# Shaping a nanobody against a pyridoxamine 5'-phosphate oxidase family protein

The target is a bacterial protein of the pyridoxamine 5'-phosphate oxidase family. Its site spans strands, helices and loops, with aromatic side chains alongside charged ones.

Target sequence: MSLGENVGKIWKLMRDHPTCMMVSRDENGVMRARPMHAIVEEGASELWFYTRLSSGKSDEIGSDGEVCLCFASISETEFVSISGMATLVTDQARIAKNWNTFVDAWFPEGPEGGDAAMIRVEPDHGEYWDGDSSAILAALKMTLASHRDETPDLGENMKVTF

Starting nanobody: EVQLQASGGGLVRPGGSLRLSCAASGFTVGKYPMMWVRQAPGKGLEWVSAIAYGTSRTSYADSVKGRFTISRDNAKNTLYLQMNSLKPEDTAVYYCAKPLDPDAPFAIFYWGQGTQVTVSS

Modelled complex:
Amino acid sequence: MSLGENVGKIWKLMRDHPTCMMVSRDENGVMRARPMHAIVEEGASELWFYTRLSSGKSDEIGSDGEVCLCFASISETEFVSISGMATLVTDQARIAKNWNTFVDAWFPEGPEGGDAAMIRVEPDHGEYWDGDSSAILAALKMTLASHRDETPDLGENMKVTF
Amino acid sequence: EVQLQASGGGLVRPGGSLRLSCAASGFTVGKYPMMWVRQAPGKGLEWVSAIAYGTSRTSYADSVKGRFTISRDNAKNTLYLQMNSLKPEDTAVYYCAKPLDPDAPFAIFYWGQGTQVTVSS
């Protein structure tokens, strides 16, 4: 798989499983993590998240802005790790871009009420694991039935630079 | 402990109506954005409707707009979905959902037992 195909694959995995843990270092140097939902548009080079300013999550990102985004689908055996830089964005045009009636339910004062904000994450490096569920099941059956010489191909793991 | 119990499903003909209820315990319904989601056979979860916390603003997926009405009774700690003009494509298990963290929009939801809605001739 070419480098461009690996980058495209990692973006597809994130689009398929957009819920992640965002890991950051708080102001005291402690690693913190919280669940976030990524807006991952086709052809994008960055990720976007809605957040509420009153939640204090922007304070937990710390001054250096370094984050790690961890996406996982246990059922599909697919995982993504993204290292990148997070920036708080309060521009009203950007907040409005993805606003819909579903998003509106989380913001009692609406998009212009002062509590809505976005986090932009610009990826630097990534890694993915795309397990083969059929191969994993086959390996478990081999273990239960005992002693085969075959080592199953359980999928792929690839690193990328953005 | 947080519990959500959806009920009121059943078999109904096209054009019919059903009213789903979601009894909640372990939290206050009015303090969270609440929603209905559904899962048709062999498909993923589909968002159906939401009601904002702190207000009575409601929202709907395009596929149900004008036919479904979400509502909440804070005194009974219960969420409702009135479904009118039902179509075969509305056949699904319906779940009510609560966010695990109201400050993490869209990230993770708890949903309890669902209720089956079947729309067929």
């Amino acid at each position: 798989m070419s480098l461009g195909e690996n980058v495209g694959k990692i973006w597809k995995l994130m689009r398929d499983h957009p819920t992640c843990m965002m890991v950051s270092r708080d102001e005291n140097g402690v690693m913190r993590a919280r669940p976030m939902h990524a807006i991952v548009e086709e052809g994008a080079s960055e990720l976007w998240f809605y957040t509420r300013l009153s939640s204090g999550k922007s304070d937990e990102i710390g001054s250096d802005g370094e984050v790690c985004l961890c996406f996982a689908s246990i059922s599909e055996t697919e995982f993504v790790s993204i290292s990148g830089m997070a920036t708080l964005v309060t521009d009203q045009a950007r907040i409005a871009k993805n606003w819909n009636t579903f998003v509106d339910a989380w913001f009692p004062e609406g998009p212009e009420g002062g509590d809505a904000a976005m986090i932009r994450v610009e990826p630097d490096h990534g890694e993915y694991w795309d397990g083969d569920s059929s191969a994993i099941l086959a390996a478990l059956k081999m273990t239960l039935a005992s002693h085969r010489d075959e080592t199953p191909d359980l999928g792929e793991n690839m690193k990328v630079t953005f | 402990e947080v519990q959500l119990q959806a009920s009121g499903g059943g078999l109904v003909r096209p054009g019919g109506s059903l009213r789903l209820s979601c009894a909640a315990s372990g939290f206050t319904v009015g303090k969270y954005p609440m929603m209905w989601v559904r899962q048709a056979p062999g498909k993923g979860l589909e968002w159906v409707s939401a009601i904002a916390y702190g207000t009575s603003r409601t929202s709907y997926a395009d596929s149900v707009k004008g036919r479904f009405t979400i509502s909440r009774d804070n005194a009974k700690n219960t969420l409702y979905l009135q479904m009118n003009s039902l179509k075969p494509e509305d056949t699904a298990v319906y779940y009510c959902a609560k966010p695990l963290d109201p400050d993490a929009p869209f990230a993770i939801f708890y949903w309890g037992q669902g209720t089956q809605v079947t729309v067929s001739s």

The target's aromatic residues here include Tyr50, Phe102 and Trp106, and its charges come from Arg52, Lys57 and Asp104. Numbering is sequential along each chain and follows no antibody scheme. All structures and binding changes below are computed, and none has been checked by experiment.

## CDR3 and the surrounding loops

What does I108Y do in the binder's CDR3? Predicted binding is essentially unchanged, and the starting design remains the current lead. Ile108 rests against target Pro35, whereas tyrosine finds no steady partner. Binder Ala107 loses its backbone hydrogen bond to target Thr19, but binder Asp101 gains one to target Trp106, so losses and gains may cancel.

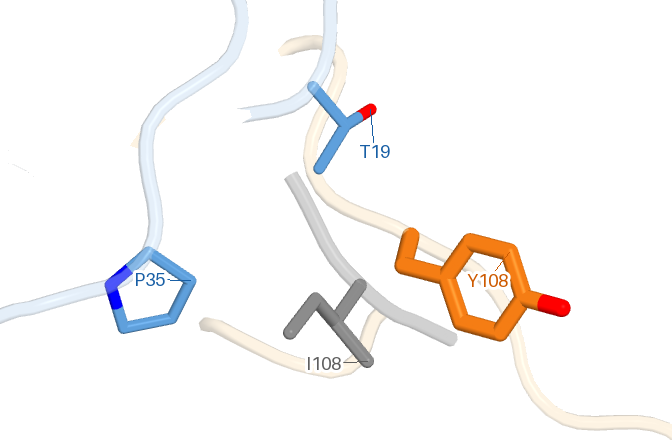
I108Y near target Thr19 and Pro35, with the old side chain gray, the new one orange and target residues blue. Here and below, any dashes link polar atoms that lie close in one sampled model; the text counts only contacts that most of the models share.

How do P33L, S59F and P99L fare together? The predicted effect is negative, and they are dropped. Both prolines touch target Trp106 in the current lead, and Ser59 hydrogen-bonds to the backbone of target Thr101. Larger side chains may crowd these contacts, but the mutant cannot be placed reliably.

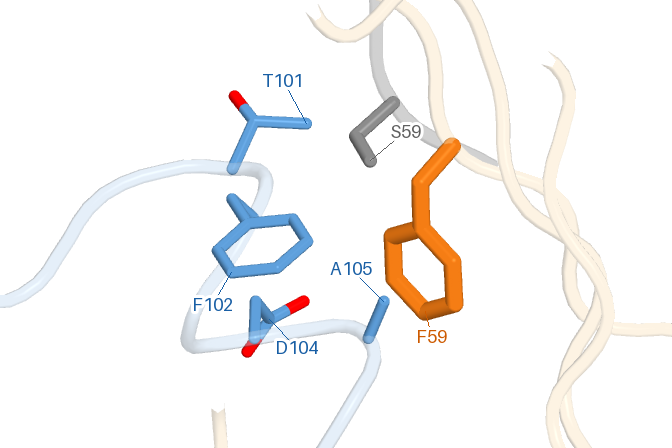
S59F beside target Thr101, Phe102, Asp104 and Ala105.

What about S59Y alone, in CDR2? It is about level by the score and is not kept. With no dependable model of the complex, it is unclear whether tyrosine replaces serine's hydrogen bond to target Thr101.

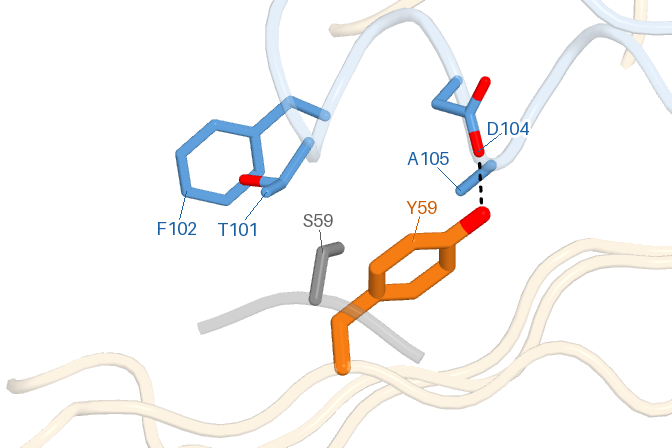
S59Y with target Thr101, Phe102, Asp104 and Ala105.

What follows from adding a hydroxyl to CDR3 through A107S? Predicted binding hardly moves, and alanine stays. Alanine touches target Pro35 and Met36 and bonds through its backbone to target Thr19, while serine bonds to target His37 instead. Other hydrogen bonds appear in CDR3 and vanish at binder Arg57, suggesting an even trade.

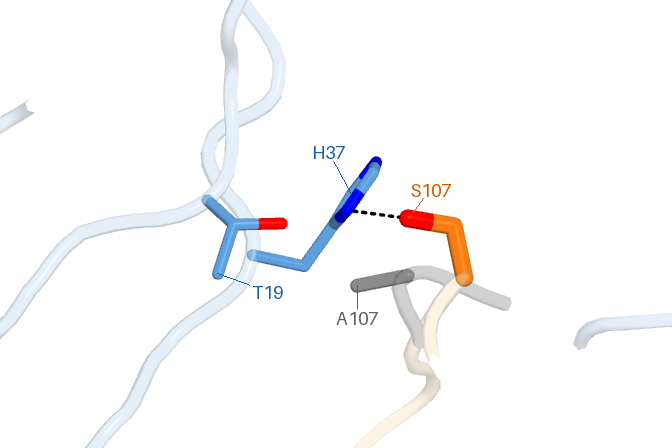
A107S near target Thr19 and His37, with the old binder laid onto the new pose.

How does the interface take P33Q, Y53R and R57V? Predicted binding is reduced, so the current lead stands. Binder Arg57 forms a salt bridge with target Asp104 and hydrogen bonds to the target backbone, which a valine side chain cannot do. The other mutations put polar groups where the binder meets target Trp106 and Pro108. Any of the three could be responsible, and the mutant's pose is uncertain.

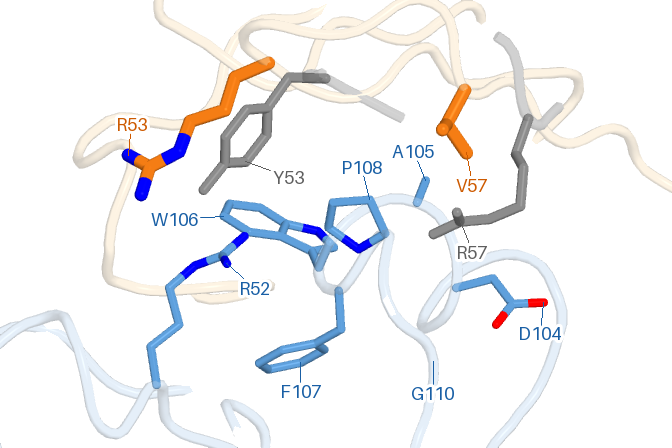
R57V and Y53R among target residues including Arg52, Asp104, Phe107 and Pro108.

## The target's aromatic patch

What happens when F106L replaces a CDR3 ring with a branched side chain? The modelled interface improves, and this becomes the current lead. Leucine keeps the backbone hydrogen bond to target His37 and the packing against target His37, Phe102, Val103 and Trp106, giving up only target Tyr50. No new contact explains the gain, though the smaller hydrophobic group may fit with less strain.

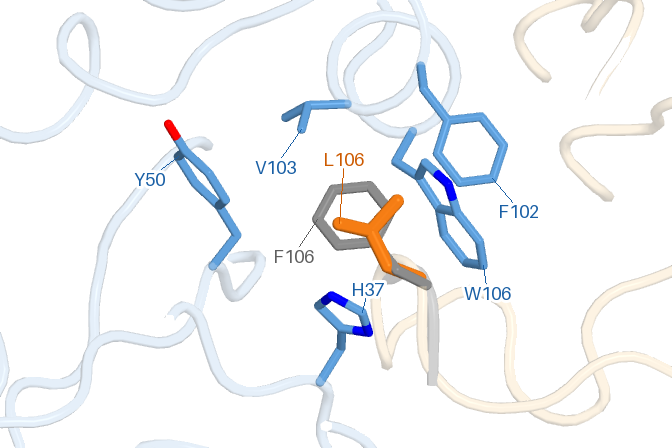
F106L amid target His37, Tyr50, Phe102, Val103 and Trp106.

What if M35S and Y53S accompany the reversal, L106F? The predicted effect is strongly negative, and all are discarded. In the current lead, Met35 lies against target Phe102 and Trp106, and Tyr53 against target Arg52 and Pro108. Serines are probably too short to cover these surfaces, adding to the expected cost of losing leucine, but there is no trustworthy pose to check.

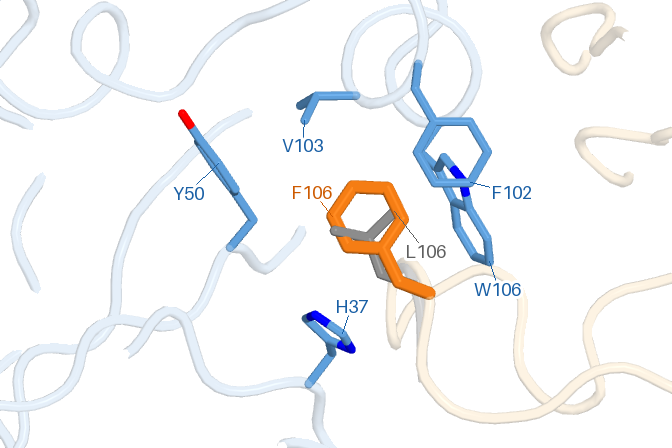
L106F with target His37, Tyr50, Phe102, Val103 and Trp106.

## CDR2 and the middle of CDR3

Does A52S in CDR2 make a difference? Predicted binding is about the same, so the current lead keeps alanine. Either small residue sits against target Ala105, and the hydroxyl adds no bond to the target.

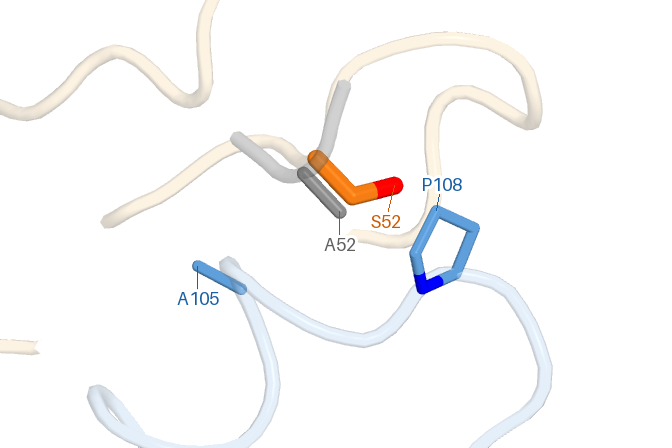
A52S next to target Ala105 and Pro108.

What comes of Y53E, A104N and I108P? The score shows little difference, and the set is not carried forward. Glu53 turns a hydrogen bond with target Arg52 into a salt bridge. Asn104 bonds to target Lys57 and the target Pro35 backbone, residues that alanine only grazes, and binder position 108 shifts from target Pro35 to Thr19. Binder Leu106, however, loses its bond to target His37 and its contact with target Trp106, which may offset the polar gains.

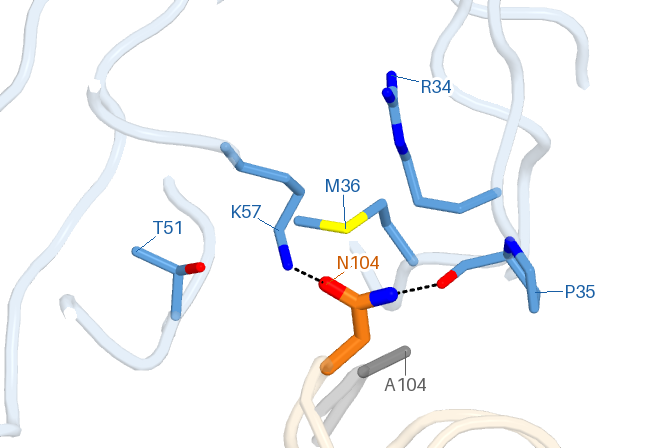
A104N near target Pro35, Met36 and Lys57.

How does S56G in CDR2 fare? The predicted effect is neutral, and serine stays. Neither residue makes lasting contact with the target, which fits that result.

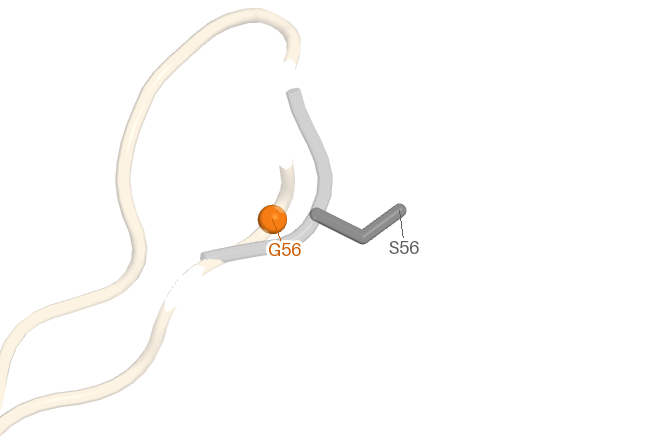
S56G, with no target residue close enough to be drawn.

What do A52S, Y53F and A104S do together? Predicted binding is improved, and all three enter the current lead. Phe53 gives up tyrosine's hydrogen bond to target Arg52 but still packs against it and target Pro108, and now reaches target Trp106. Ser104 adds hydrogen bonds to target Lys57 and the target Pro35 backbone, as asparagine does, this time with binder Leu106 undisturbed. Ser52 still touches target Ala105 and is neutral alone, so the gain probably involves one or both of the other mutations.

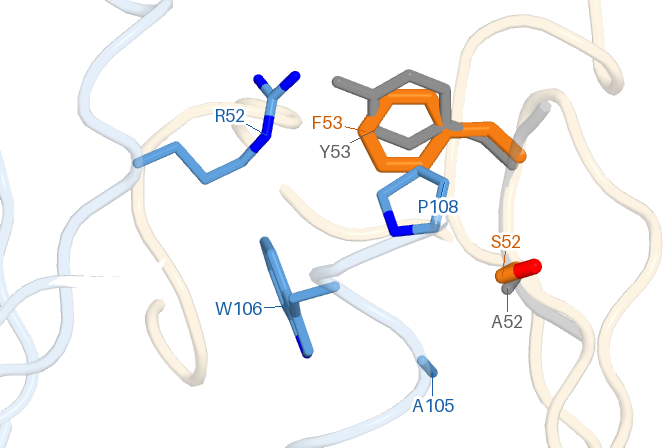
Y53F and A52S beside target Arg52, Ala105, Trp106 and Pro108.

## Along CDR3 and out to the rim

What is the effect of P99A at the start of CDR3? The mutant is superior by the score and becomes the current lead. Alanine touches target Trp106 just as proline does, while binder Asp101 and Ser104 gain backbone hydrogen bonds to that tryptophan. Removing proline's ring may let the loop settle more favorably, even though contacts are lost, including the salt bridge from binder Asp101 to target Lys57.

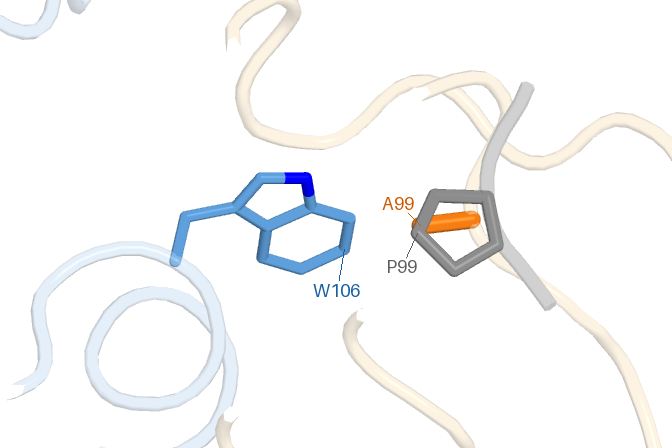
P99A against target Trp106.

How does the same loop respond to D101W, P102F and S104M? Predicted binding is sharply reduced, and none is retained. In the current lead, Asp101 and Ser104 hydrogen-bond to the target, while Pro102 just brushes target Arg52 and Trp106. Three bulky hydrophobic groups could distort this turn, though no reliable pose shows what happens.

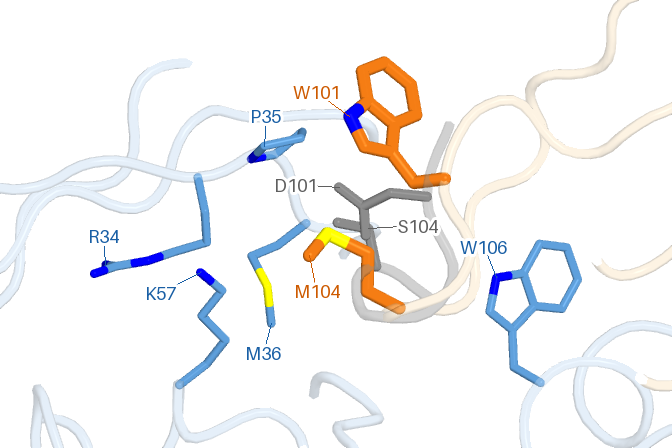
S104M and D101W with target Pro35, Met36, Lys57 and Trp106.

What results from trimming a side chain in each CDR with K31S, S59G and I108G? The predicted effect is positive, giving a new current lead. Binder position 31 has no steady target contact either way, Gly59 loses the hydrogen bond to target Thr101, and Gly108 loses isoleucine's contact with target Phe102. The gains lie elsewhere: binder Asp101 regains its salt bridge with target Lys57, and binder Ala107 settles against target Pro35 and Met36. Added flexibility may allow this, but no single mutation can be credited.

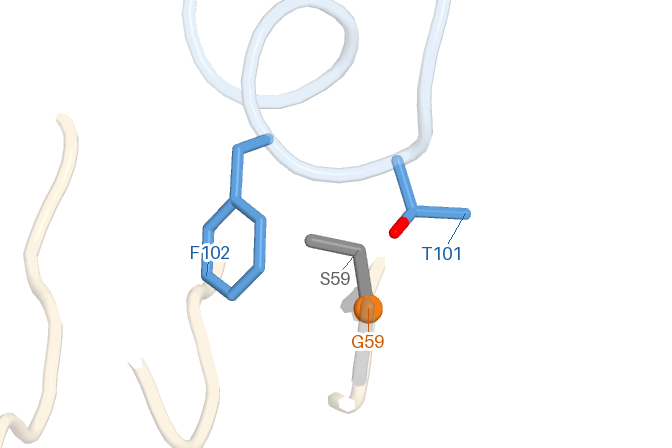
S59G near target Thr101 and Phe102.

What does P105Y do in the middle of CDR3? The modelled interface deteriorates greatly, so proline stays. Proline nestles among target Tyr50, Thr51, Trp106 and Phe107. Tyrosine leaves target Thr51 and Phe107 for target His37 and Val103, and binder Leu106 loses its hydrogen bond to that histidine and its contact with that valine. The large ring appears to compete with its neighbor for space.

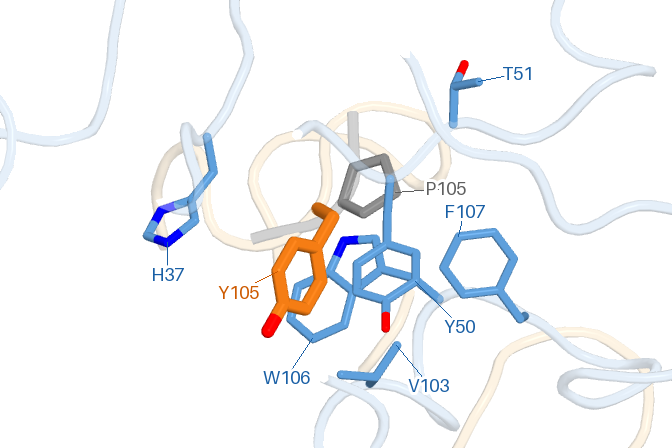
P105Y among target His37, Tyr50, Thr51, Val103, Trp106 and Phe107.

## The whole interface

The best design overall carries K31S, A52S, Y53F, S59G, P99A, A104S, F106L and I108G. It is far superior to the start by the score, and its interface is modelled with confidence.

Final nanobody: EVQLQASGGGLVRPGGSLRLSCAASGFTVGSYPMMWVRQAPGKGLEWVSAISFGTSRTGYADSVKGRFTISRDNAKNTLYLQMNSLKPEDTAVYYCAKALDPDSPLAGFYWGQGTQVTVSS

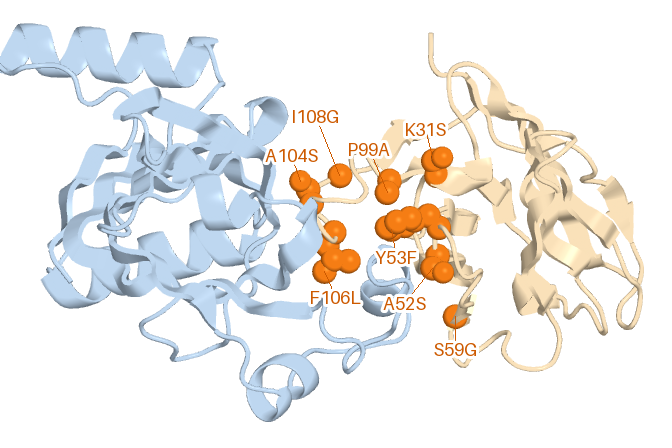
The final complex, with the target pale blue, the binder pale orange and side chains that differ from the start as orange spheres.

The predictions favor a binder that surrounds target Trp106 with well-fitted nonpolar side chains: Pro33, Met35, Phe53, Ala99, Pro105, Leu106 and Phe109. Single mutations give the clearest guidance, preferring leucine to phenylalanine at binder position 106, alanine to proline at 99, and proline to tyrosine at 105.

Around that core, the favored design matches the target's charges, pairing binder Arg57 with target Asp104, binder Asp101 with target Lys57, and binder Asp103 with target Arg52. It also has a small hydrogen-bonding residue at binder position 104 and glycines at 59 and 108, although these are supported only in combination.

The predictions argue against crowding the CDR3 turn with large side chains, and against combinations that strip away binder Met35 or Arg57. A new contact is best judged together with whatever it displaces nearby.